Scientist: A tyrosine sits in a loop of this site, on a surface rich in acidic residues. It belongs to an SMI1/KNR4 family protein from Prescottella, possibly a single domain, which a minibinder is modelled to meet with helices 1 and 3.

Target: MDVFARAVAALRSAGWVHEPAPRGARPVPDVLASFPDVQQTWASSFSRLSSPDDAVWFLALDDYTDSADAAFAWNEFETLGREAAVSDDDAAAVAEFWRRHCPILCSVRGDYSYLAIGVDGAIVHGVEPEFEATTAVADSLDALLEAVARGSDLHPVVDALLFPARAGGAQN

Starting binder: MSERERERSENYMNVLFERIEDFLEAFDDFDDDDGFDNFDRILDRFAPFNGAAKDRRERREILALQNMYLKIVRELERQ

Backbone model:
Amino acid sequence: MDVFARAVAALRSAGWVHEPAPRGARPVPDVLASFPDVQQTWASSFSRLSSPDDAVWFLALDDYTDSADAAFAWNEFETLGREAAVSDDDAAAVAEFWRRHCPILCSVRGDYSYLAIGVDGAIVHGVEPEFEATTAVADSLDALLEAVARGSDLHPVVDALLFPARAGGAQN
Amino acid sequence: MSERERERSENYMNVLFERIEDFLEAFDDFDDDDGFDNFDRILDRFAPFNGAAKDRRERREILALQNMYLKIVRELERQ
């Protein structure tokens, strides 16, 4: 079983909701073109992957084409950051950060937070109010998903985000 | 914390305030003079949405607004 399937199985064991990818080829959203191909392959492999409380979700391919009338679009943290910018220089720094990072998971559980893939393939975690002040949590999407699949070597922030019921008492 | 970081944090809370205020203005009995001081009454406004969500995007939106409101209440209680 490949790493995608093993990671999904681990999430489903924790109560995550998984829905399979729609049949047929779908165009890849323009935003994903600048990021490692593994992100579009991953986002194409399901139509829904959401925590039991629906407050945390991996972005599916269709989420990257959400219309401007979505109340919480795939890029909402960029929008919030731009609106909160204190100067033109700060707004430019927000724009530059999101030029180099693409969200892969959003959380509205408590503090708003996210996981994103960088153009260099690293996975970072950000949290409000300074979304651009990040922590590196995995070297790649494959490394992140392998840790999820094993249930070990997962960065503590990611463990708390994905598996909140077990985070304080996680077992190998 | 730097002056920029403090101002960014204040701006961010104001952005959240505006988002919640815009959402709440859709209710007939919202009164700007009450603002966020009547926490129980405002929390009751989310109850119909929590039970009525029809798809994952609508549920995500409701949860986002609810958690945004709770952050604002926490900030007001600290003052």
């Amino acid at each position: 079983m490949d790493v995608f399937a093993r990671a999904v199985a681990a999430l489903r064991s924790a109560g995550w909701v998984h829905e399979p990818a729609p049949r047929g080829a779908r165009p890849v959203p323009d935003v994903l073109a600048s990021f490692p191909d593994v992100q579009q392959t991953w986002a194409s492999s399901f139509s829904r992957l959401s925590s039991p409380d629906d407050a945390v979700w991996f972005l599916a391919l269709d989420d990257y084409t959400d219309s401007a009338d979505a109340a919480f679009a795939w890029n909402e943290f960029e929008t919030l950051g731009r609106e909160a910018a204190v100067s033109d220089d700060d707004a430019a720094a927000v724009a530059e950060f999101w030029r180099r990072h693409c969200p892969i998971l959003c959380s509205v559980r408590g503090d708003y937070s996210y996981l994103a893939i960088g153009v260099d393939g690293a996975i970072v975690h950000g949290v409000e109010p300074e979304f651009e002040a990040t922590t590196a949590v995995a070297d790649s999407l494959d490394a992140l998903l392998e840790a999820v699949a094993r249930g070990s070597d997962l960065h503590p922030v990611v463990d708390a985000l994905l598996f909140p019921a077990r985070a304080g008492g996680a077992q190998n | 914390m730097s002056e920029r970081e403090r101002e960014r944090s204040e701006n961010y809370m104001n952005v959240l305030f505006e988002r919640i205020e815009d959402f709440l203005e859709a209710f007939d009995d919202f009164d700007d003079d009450d603002g966020f001081d009547n926490f129980d009454r405002i929390l009751d406004r989310f109850a119909p949405f929590n039970g009525a969500a029809k798809d994952r995007r609508e549920r995500r939106e409701i949860l986002a607004l609810q958690n945004m409101y709770l952050k604002i209440v926490r900030e007001l209680e600290r003052q």

Colleague: That is the target's Y112. Every structure and outcome here is a model's prediction, untested by experiment.

Scientist: Would the R56→P, E61→V variant be preferred over the starting binder?

Colleague: Yes, it is predicted to bind better, and both helix 3 mutations carry forward. P56 still rests against the target's R48 but gives up arginine's salt bridge to D63 and hydrogen bond to the S47 backbone. V61 touches the target's A71 without glutamate's hydrogen bond. These losses don't explain the gain, though removing a negative charge may suit this acidic surface.

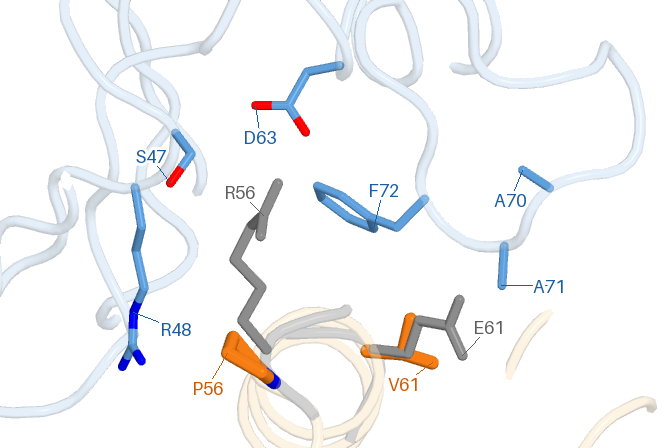
R56→P and E61→V near the target's R48, D63 and A71, with old side chains gray, new ones orange and target residues blue. Throughout, dashed lines are the polar contacts of just the one model drawn; the discussion ignores those that don't recur across predictions.

Scientist: With E7→N, S9→A, K71→E and R74→Y, is binding stronger or weaker than for the best design so far?

Colleague: Weaker, by prediction. On helix 3, K71 pairs with the target's E128 and hydrogen-bonds to the G110 backbone. Glutamate loses both and sits near the target's D111, probably repelling it. On helix 1, N7 largely leaves the target's V86, while A9 gains contact with P129. Position 74 makes no lasting contact either way.

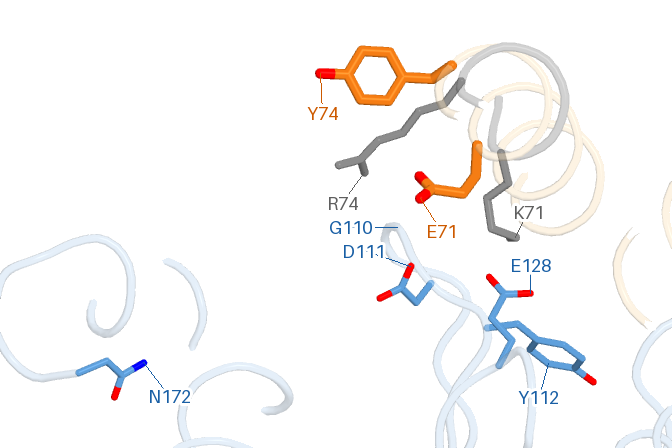
K71→E and R74→Y with the target's G110, D111 and E128.

Scientist: Up, down or flat: how do V15→K and R60→M affect binding?

Colleague: Down, in the model. K15 on helix 1 lies against the target's E83, as valine does, without forming a salt bridge. M60 on helix 3 keeps arginine's packing on the target's W57 but cannot pair with D63, a plausible cost.

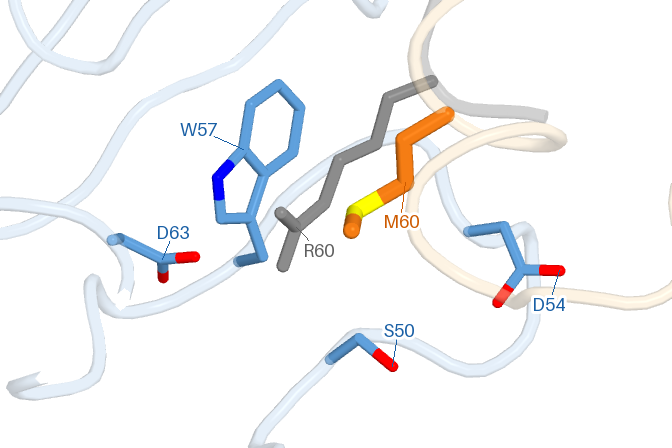
R60→M beside the target's W57 and D63.

Scientist: Would R4→F with Y12→N be preferred over the best design so far?

Colleague: No, predicted binding is far worse. Both sit on helix 1. Y12 nestles among the target's L80, A84, E128, P129 and F131, and the smaller asparagine keeps only the P129 contact and a hydrogen bond to E128. F4 touches the target's D90 and E130 but lacks arginine's salt bridges to them. Either loss could matter.

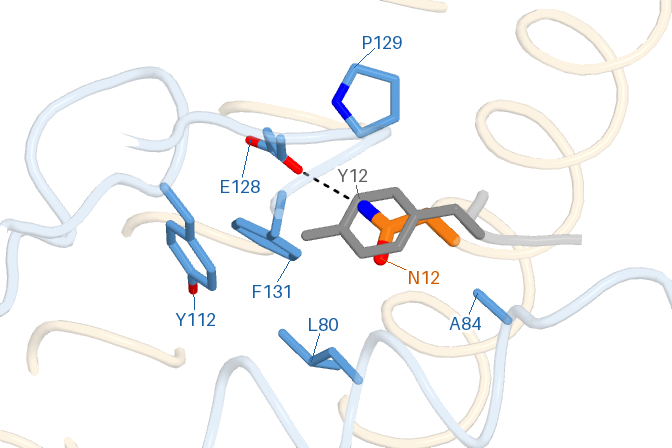
Y12→N among the target's L80, A84, E128, P129 and F131.

Scientist: Stronger or weaker for Y12→F, L16→H, R19→W and K71→R?

Colleague: Much weaker, as predicted, with no reliable bound structure from which to read new contacts. Phenylalanine lacks the hydroxyl Y12 can offer the target's E128, and tryptophan cannot replace R19's salt bridges from helix 1 to the target's E76 and E83. L16 only grazes the target, and position 71 stays positive. No single mutation can be blamed.

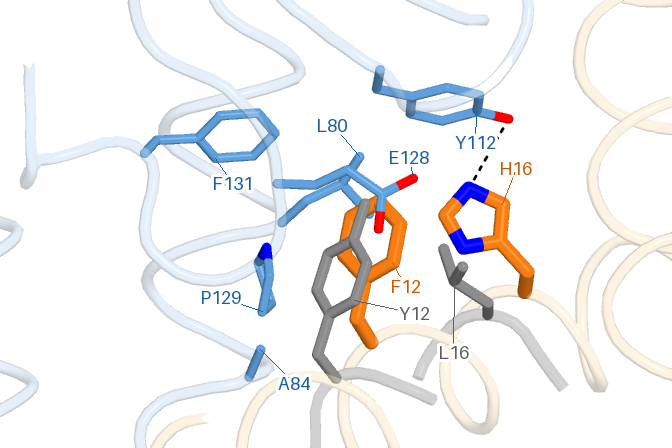
Y12→F and L16→H with the target's L80, E128 and F131.

Scientist: Up, down or flat for R57→F with R60→K?

Colleague: Predicted binding goes down. In the best design so far, R57 on helix 3 pairs with the target's D63 and D66, whereas phenylalanine finds no stable contact. K60 stays on the target's W57 but loses the bridge to D63, so a positive charge alone apparently doesn't reproduce arginine's reach and geometry.

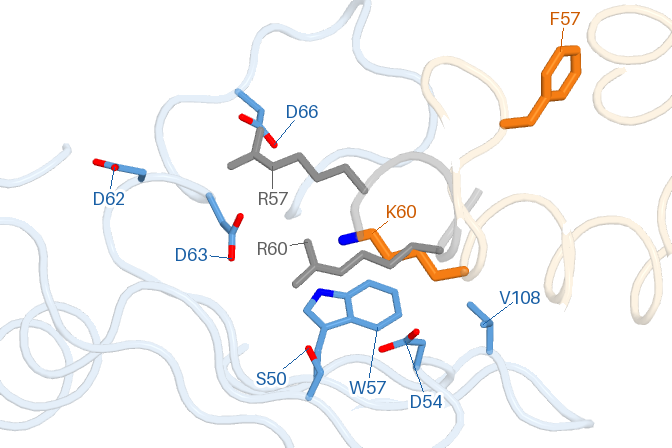
R57→F and R60→K near the target's W57, D63 and D66.

Scientist: Would the R57→Q, A64→S variant be preferred?

Colleague: No, the best design so far is expected to bind better. Q57 trades both salt bridges for a hydrogen bond to the target's F72 backbone, and the binder's R60 loses its bridge too. S64, midway along helix 3, keeps alanine's contacts with the target's F72, V108 and Y112, so the lost charge pairs seem the likelier cause.

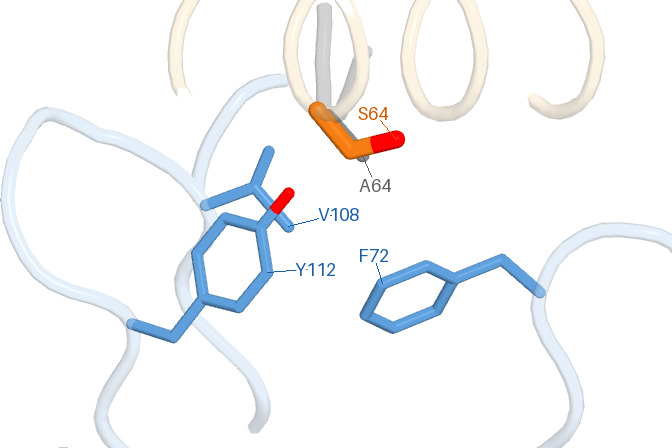
A64→S against the target's F72, V108 and Y112.

Scientist: Does R57→F with K71→L make binding stronger or weaker?

Colleague: Weaker, the model says. F57 now touches the target's A71 but forms no salt bridges. L71 hardly reaches the target's E128, losing lysine's charge pair and its hydrogen bond to G110. Hydrophobic side chains seem poor substitutes opposite these carboxylates.

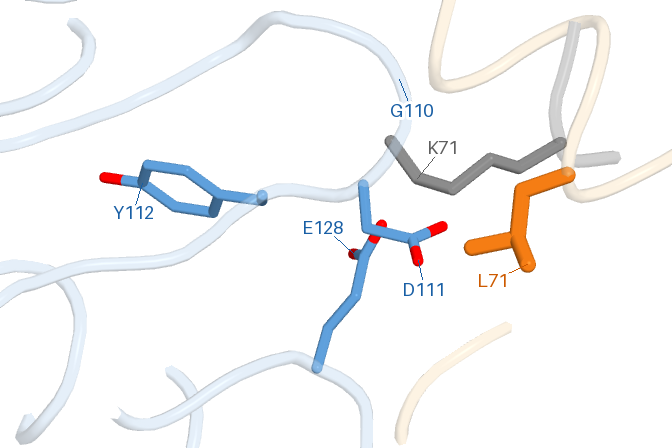
K71→L near the target's G110 and E128.

Scientist: Up, down or flat with R8→L, V61→M, A64→M and K71→H?

Colleague: Sharply down, by prediction. R8 on helix 1 bridges the target's D90, E130 and E132 and hydrogen-bonds to the P129 backbone, while leucine offers only packing. H71 replaces the salt bridge to the target's E128 with a hydrogen bond. Both methionines touch the target's A71, and M64 loses packing on Y112. I suspect R8's network most, but it isn't isolated.

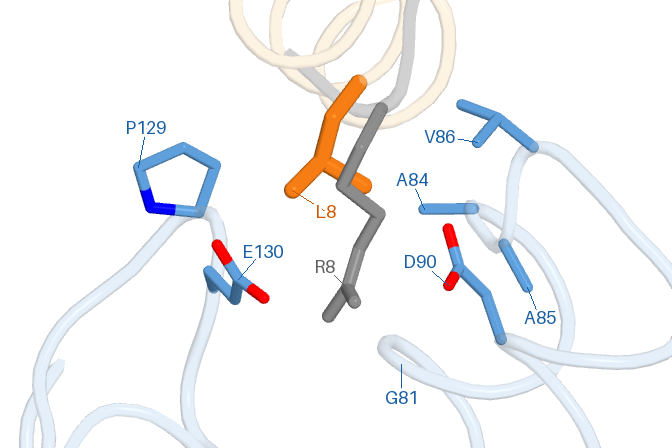
R8→L beside the target's D90, P129 and E130.

Scientist: Would E7→G with A64→E be preferred over the best design so far?

Colleague: No, modelled binding is worse. E64 loses alanine's contact with the target's V108 and brings a negative charge close to E76. G7 has little contact left with the target's V86, and glycine may loosen helix 1, where R8 also loses some contacts.

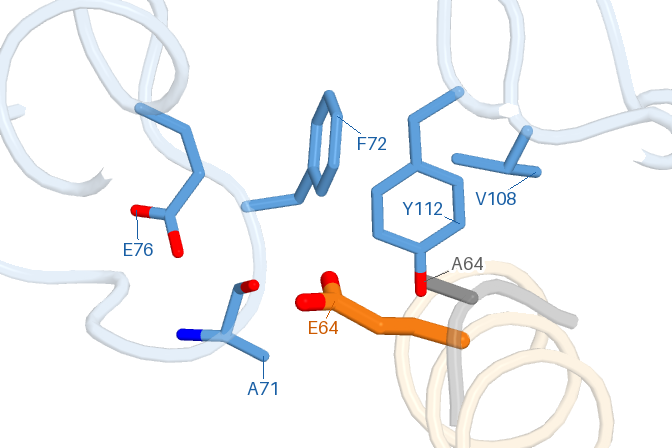
A64→E among the target's F72, E76, V108 and Y112.

Scientist: Stronger or weaker for N38→D, N50→L, D55→S and L65→D?

Colleague: Stronger, as computed, and all four carry forward. Loop positions 38 and 55 and helix 2 position 50 make no lasting target contact before or after, and position 65 on helix 3 only brushes the target's Y112. The binder's R57 exchanges its bridge to the target's D63 for hydrogen bonds to the A71 and F72 backbones. Any benefit looks indirect, and the contacts don't identify its source.

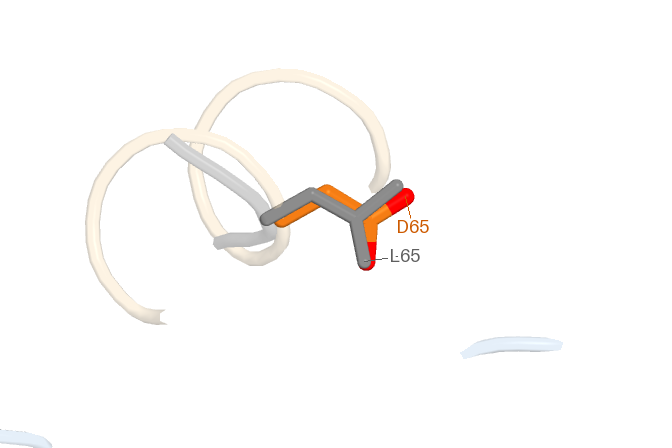
L65→D, with no target residue close enough to be drawn.

Scientist: Up, down or flat for R4→P, R8→L, L63→Y and K71→A?

Colleague: Far down in the prediction, which yields no trustworthy bound arrangement. The variant removes the salt bridges of R4, R8 and K71 to the target's acidic residues. Proline may also disturb helix 1, and tyrosine adds bulk where L63 on helix 3 meets the target's D54 and A55.

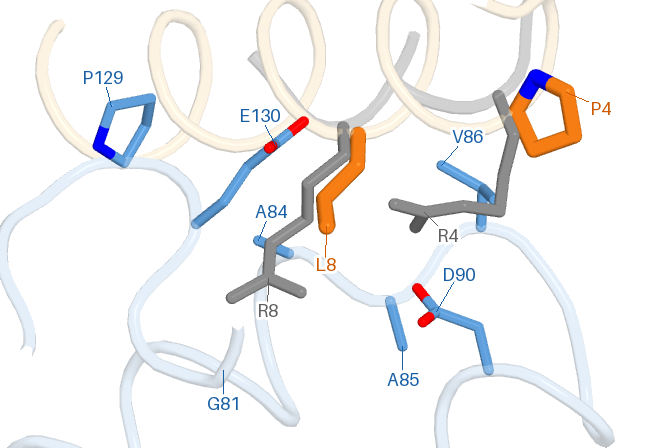
R4→P and R8→L with the target's V86, D90 and E130.

Scientist: Would M13→L with V15→I be preferred?

Colleague: No, the best design so far has better predicted binding. On helix 1, neither residue at 13 holds a target contact, and I15 touches the target's E83 and A84 just as valine does. The contacts leave this result unexplained.

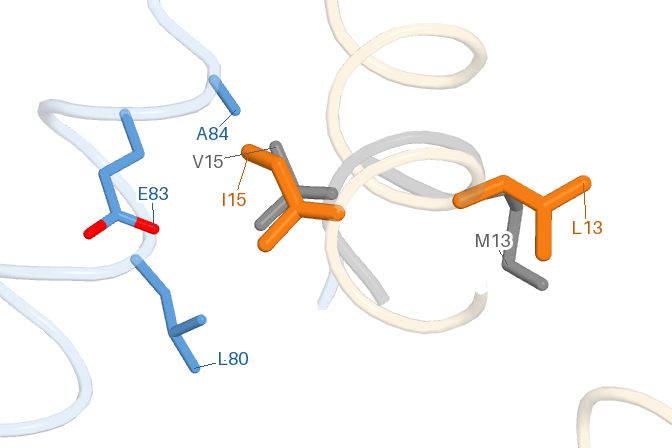
M13→L and V15→I with the target's L80, E83 and A84.

Scientist: Is binding stronger or weaker with R57→Y and N67→K?

Colleague: Predicted to be much weaker. Y57 contacts the target's D69, abandoning arginine's bridge to D66 and hydrogen bonds to A71 and F72. K67 on helix 3 touches the target's V108 but loses asparagine's hydrogen bond to its backbone. The binder's R59 and R60 also lose salt bridges, suggesting that the helix sits differently.

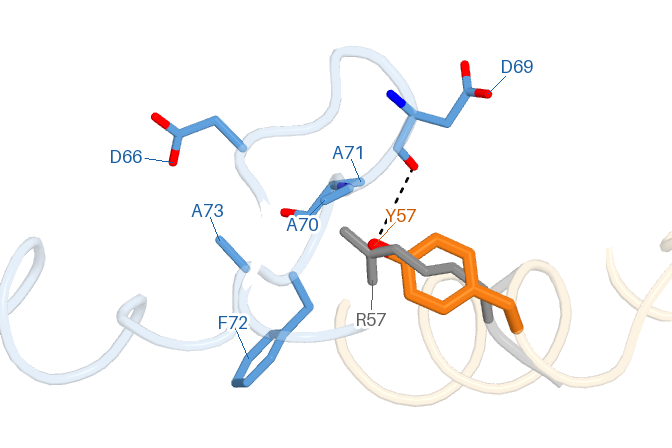
R57→Y near the target's D66, D69, A71 and F72.

Scientist: Up, down or flat for R4→E with S9→L?

Colleague: Down, according to the model. Reversing the charge at 4 removes the bridges to the target's D90 and E130, and the binder's R8 loses its E130 bridge as well. L9 packs against the target's P129, which serine scarcely reaches, but that apparently doesn't compensate.

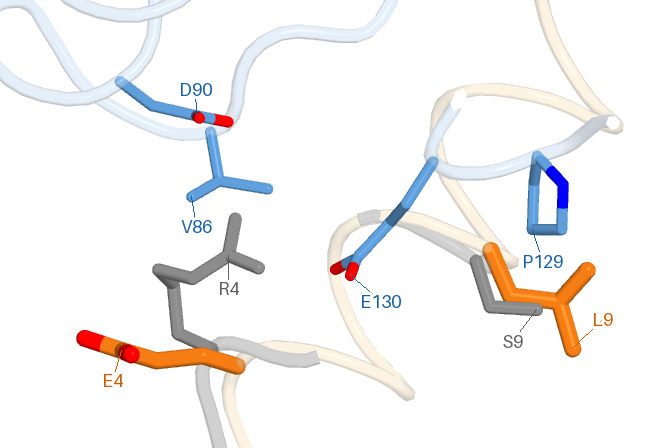
R4→E and S9→L near the target's D90, P129 and E130.

Scientist: Would S9→L with D29→V be preferred over the best design so far?

Colleague: Yes, it is predicted to bind better, and both carry forward. L9 again meets the target's P129, a nonpolar ring that suits leucine, this time with R4 intact. Loop position 29 stays off the target. The binder's N67 and M68 gain packing on the target's Y112, and N67 adds a hydrogen bond to G110. Leucine is a plausible contributor, though neither mutation appears alone.

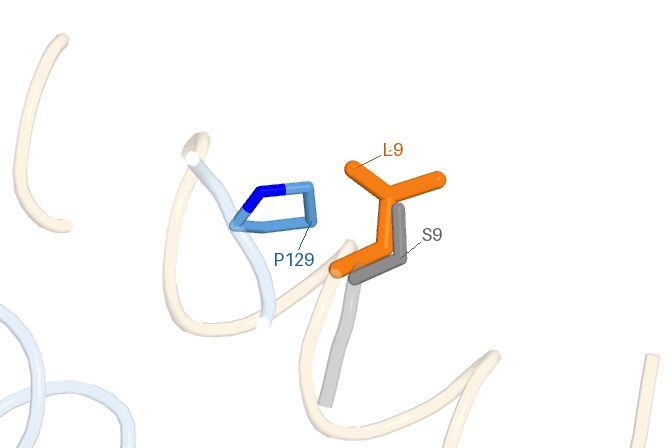
S9→L beside the target's P129.

Scientist: Stronger or weaker with V15→P and A64→V?

Colleague: Far weaker, by prediction. P15 loses valine's contact with the target's E83 and probably distorts helix 1, as nearby R19 loses both salt bridges. V64 keeps contact with the target's V108 but loses F72 and the backbone hydrogen bond to Y112, perhaps because its branched side chain fits poorly.

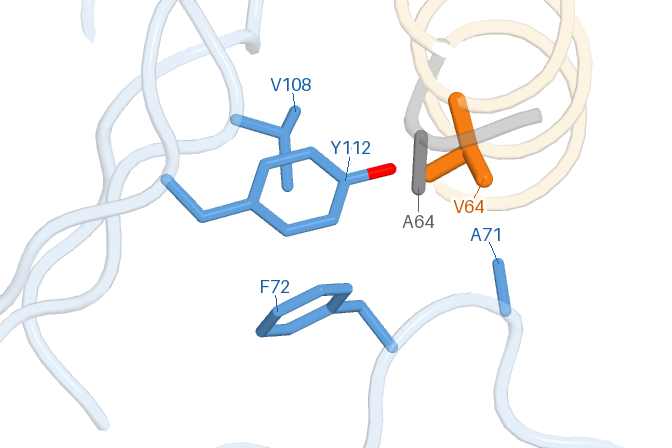
A64→V among the target's F72, V108 and Y112.

Scientist: Up, down or flat for E7→D with R19→K?

Colleague: Modelled binding goes down. D7 still touches the target's V86. K19 keeps the bridge to the target's E83 and touches L80, but loses E76. Arginine's broader charged group may be better at spanning two carboxylates.

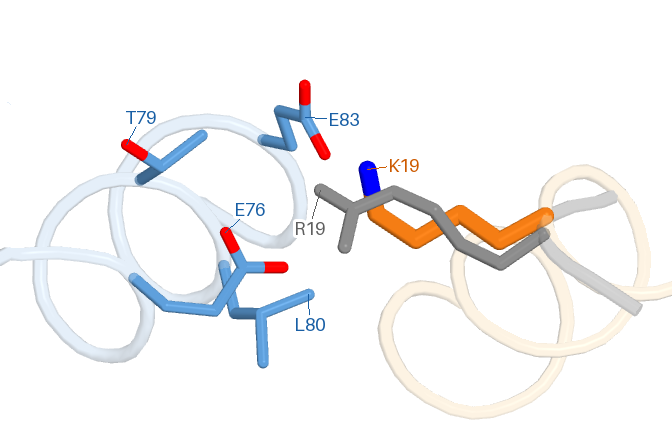
R19→K near the target's E76, L80 and E83.

Scientist: Which design comes out best overall?

Colleague: The one combining S9→L, D29→V, N38→D, N50→L, D55→S, R56→P, E61→V and L65→D. It has a confidently modelled interface and far better predicted binding than the start.

Final binder: MSERERERLENYMNVLFERIEDFLEAFDVFDDDDGFDDFDRILDRFAPFLGAAKSPRERRVILADQNMYLKIVRELERQ

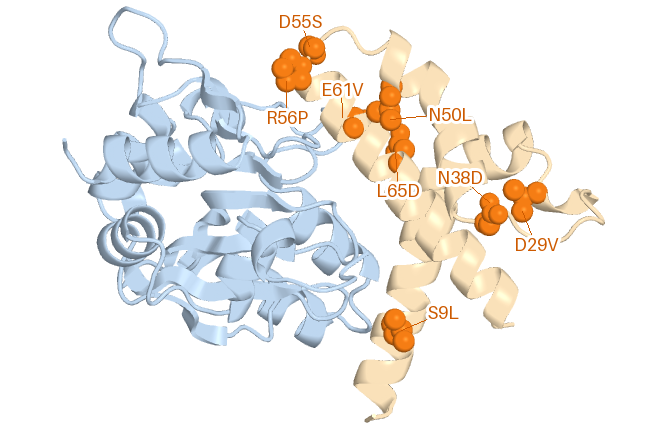
The final complex, with the target pale blue, the binder pale orange and side chains that differ from the start as orange spheres.

Scientist: What does this target want from a binder?

Colleague: The predictions favor positive charges facing its acids, though mutations always come in groups, so individual roles are inferred. On helix 1, that means R4 and R8 at the target's D90 and E130, and R19 between E76 and E83. On helix 3, it means R57 at the target's D66, R60 at D63 and K71 at E128.

Between those charges, they favor close packing: aromatic Y12 in the target's L80, P129 and F131 patch, L9 on P129, and small A64 against F72 and V108, with N67 hydrogen-bonding to the target's backbone nearby. They disfavor removing or reversing those charges, swapping R19 or R60 for lysine, shrinking Y12, enlarging A64, and putting proline within helix 1.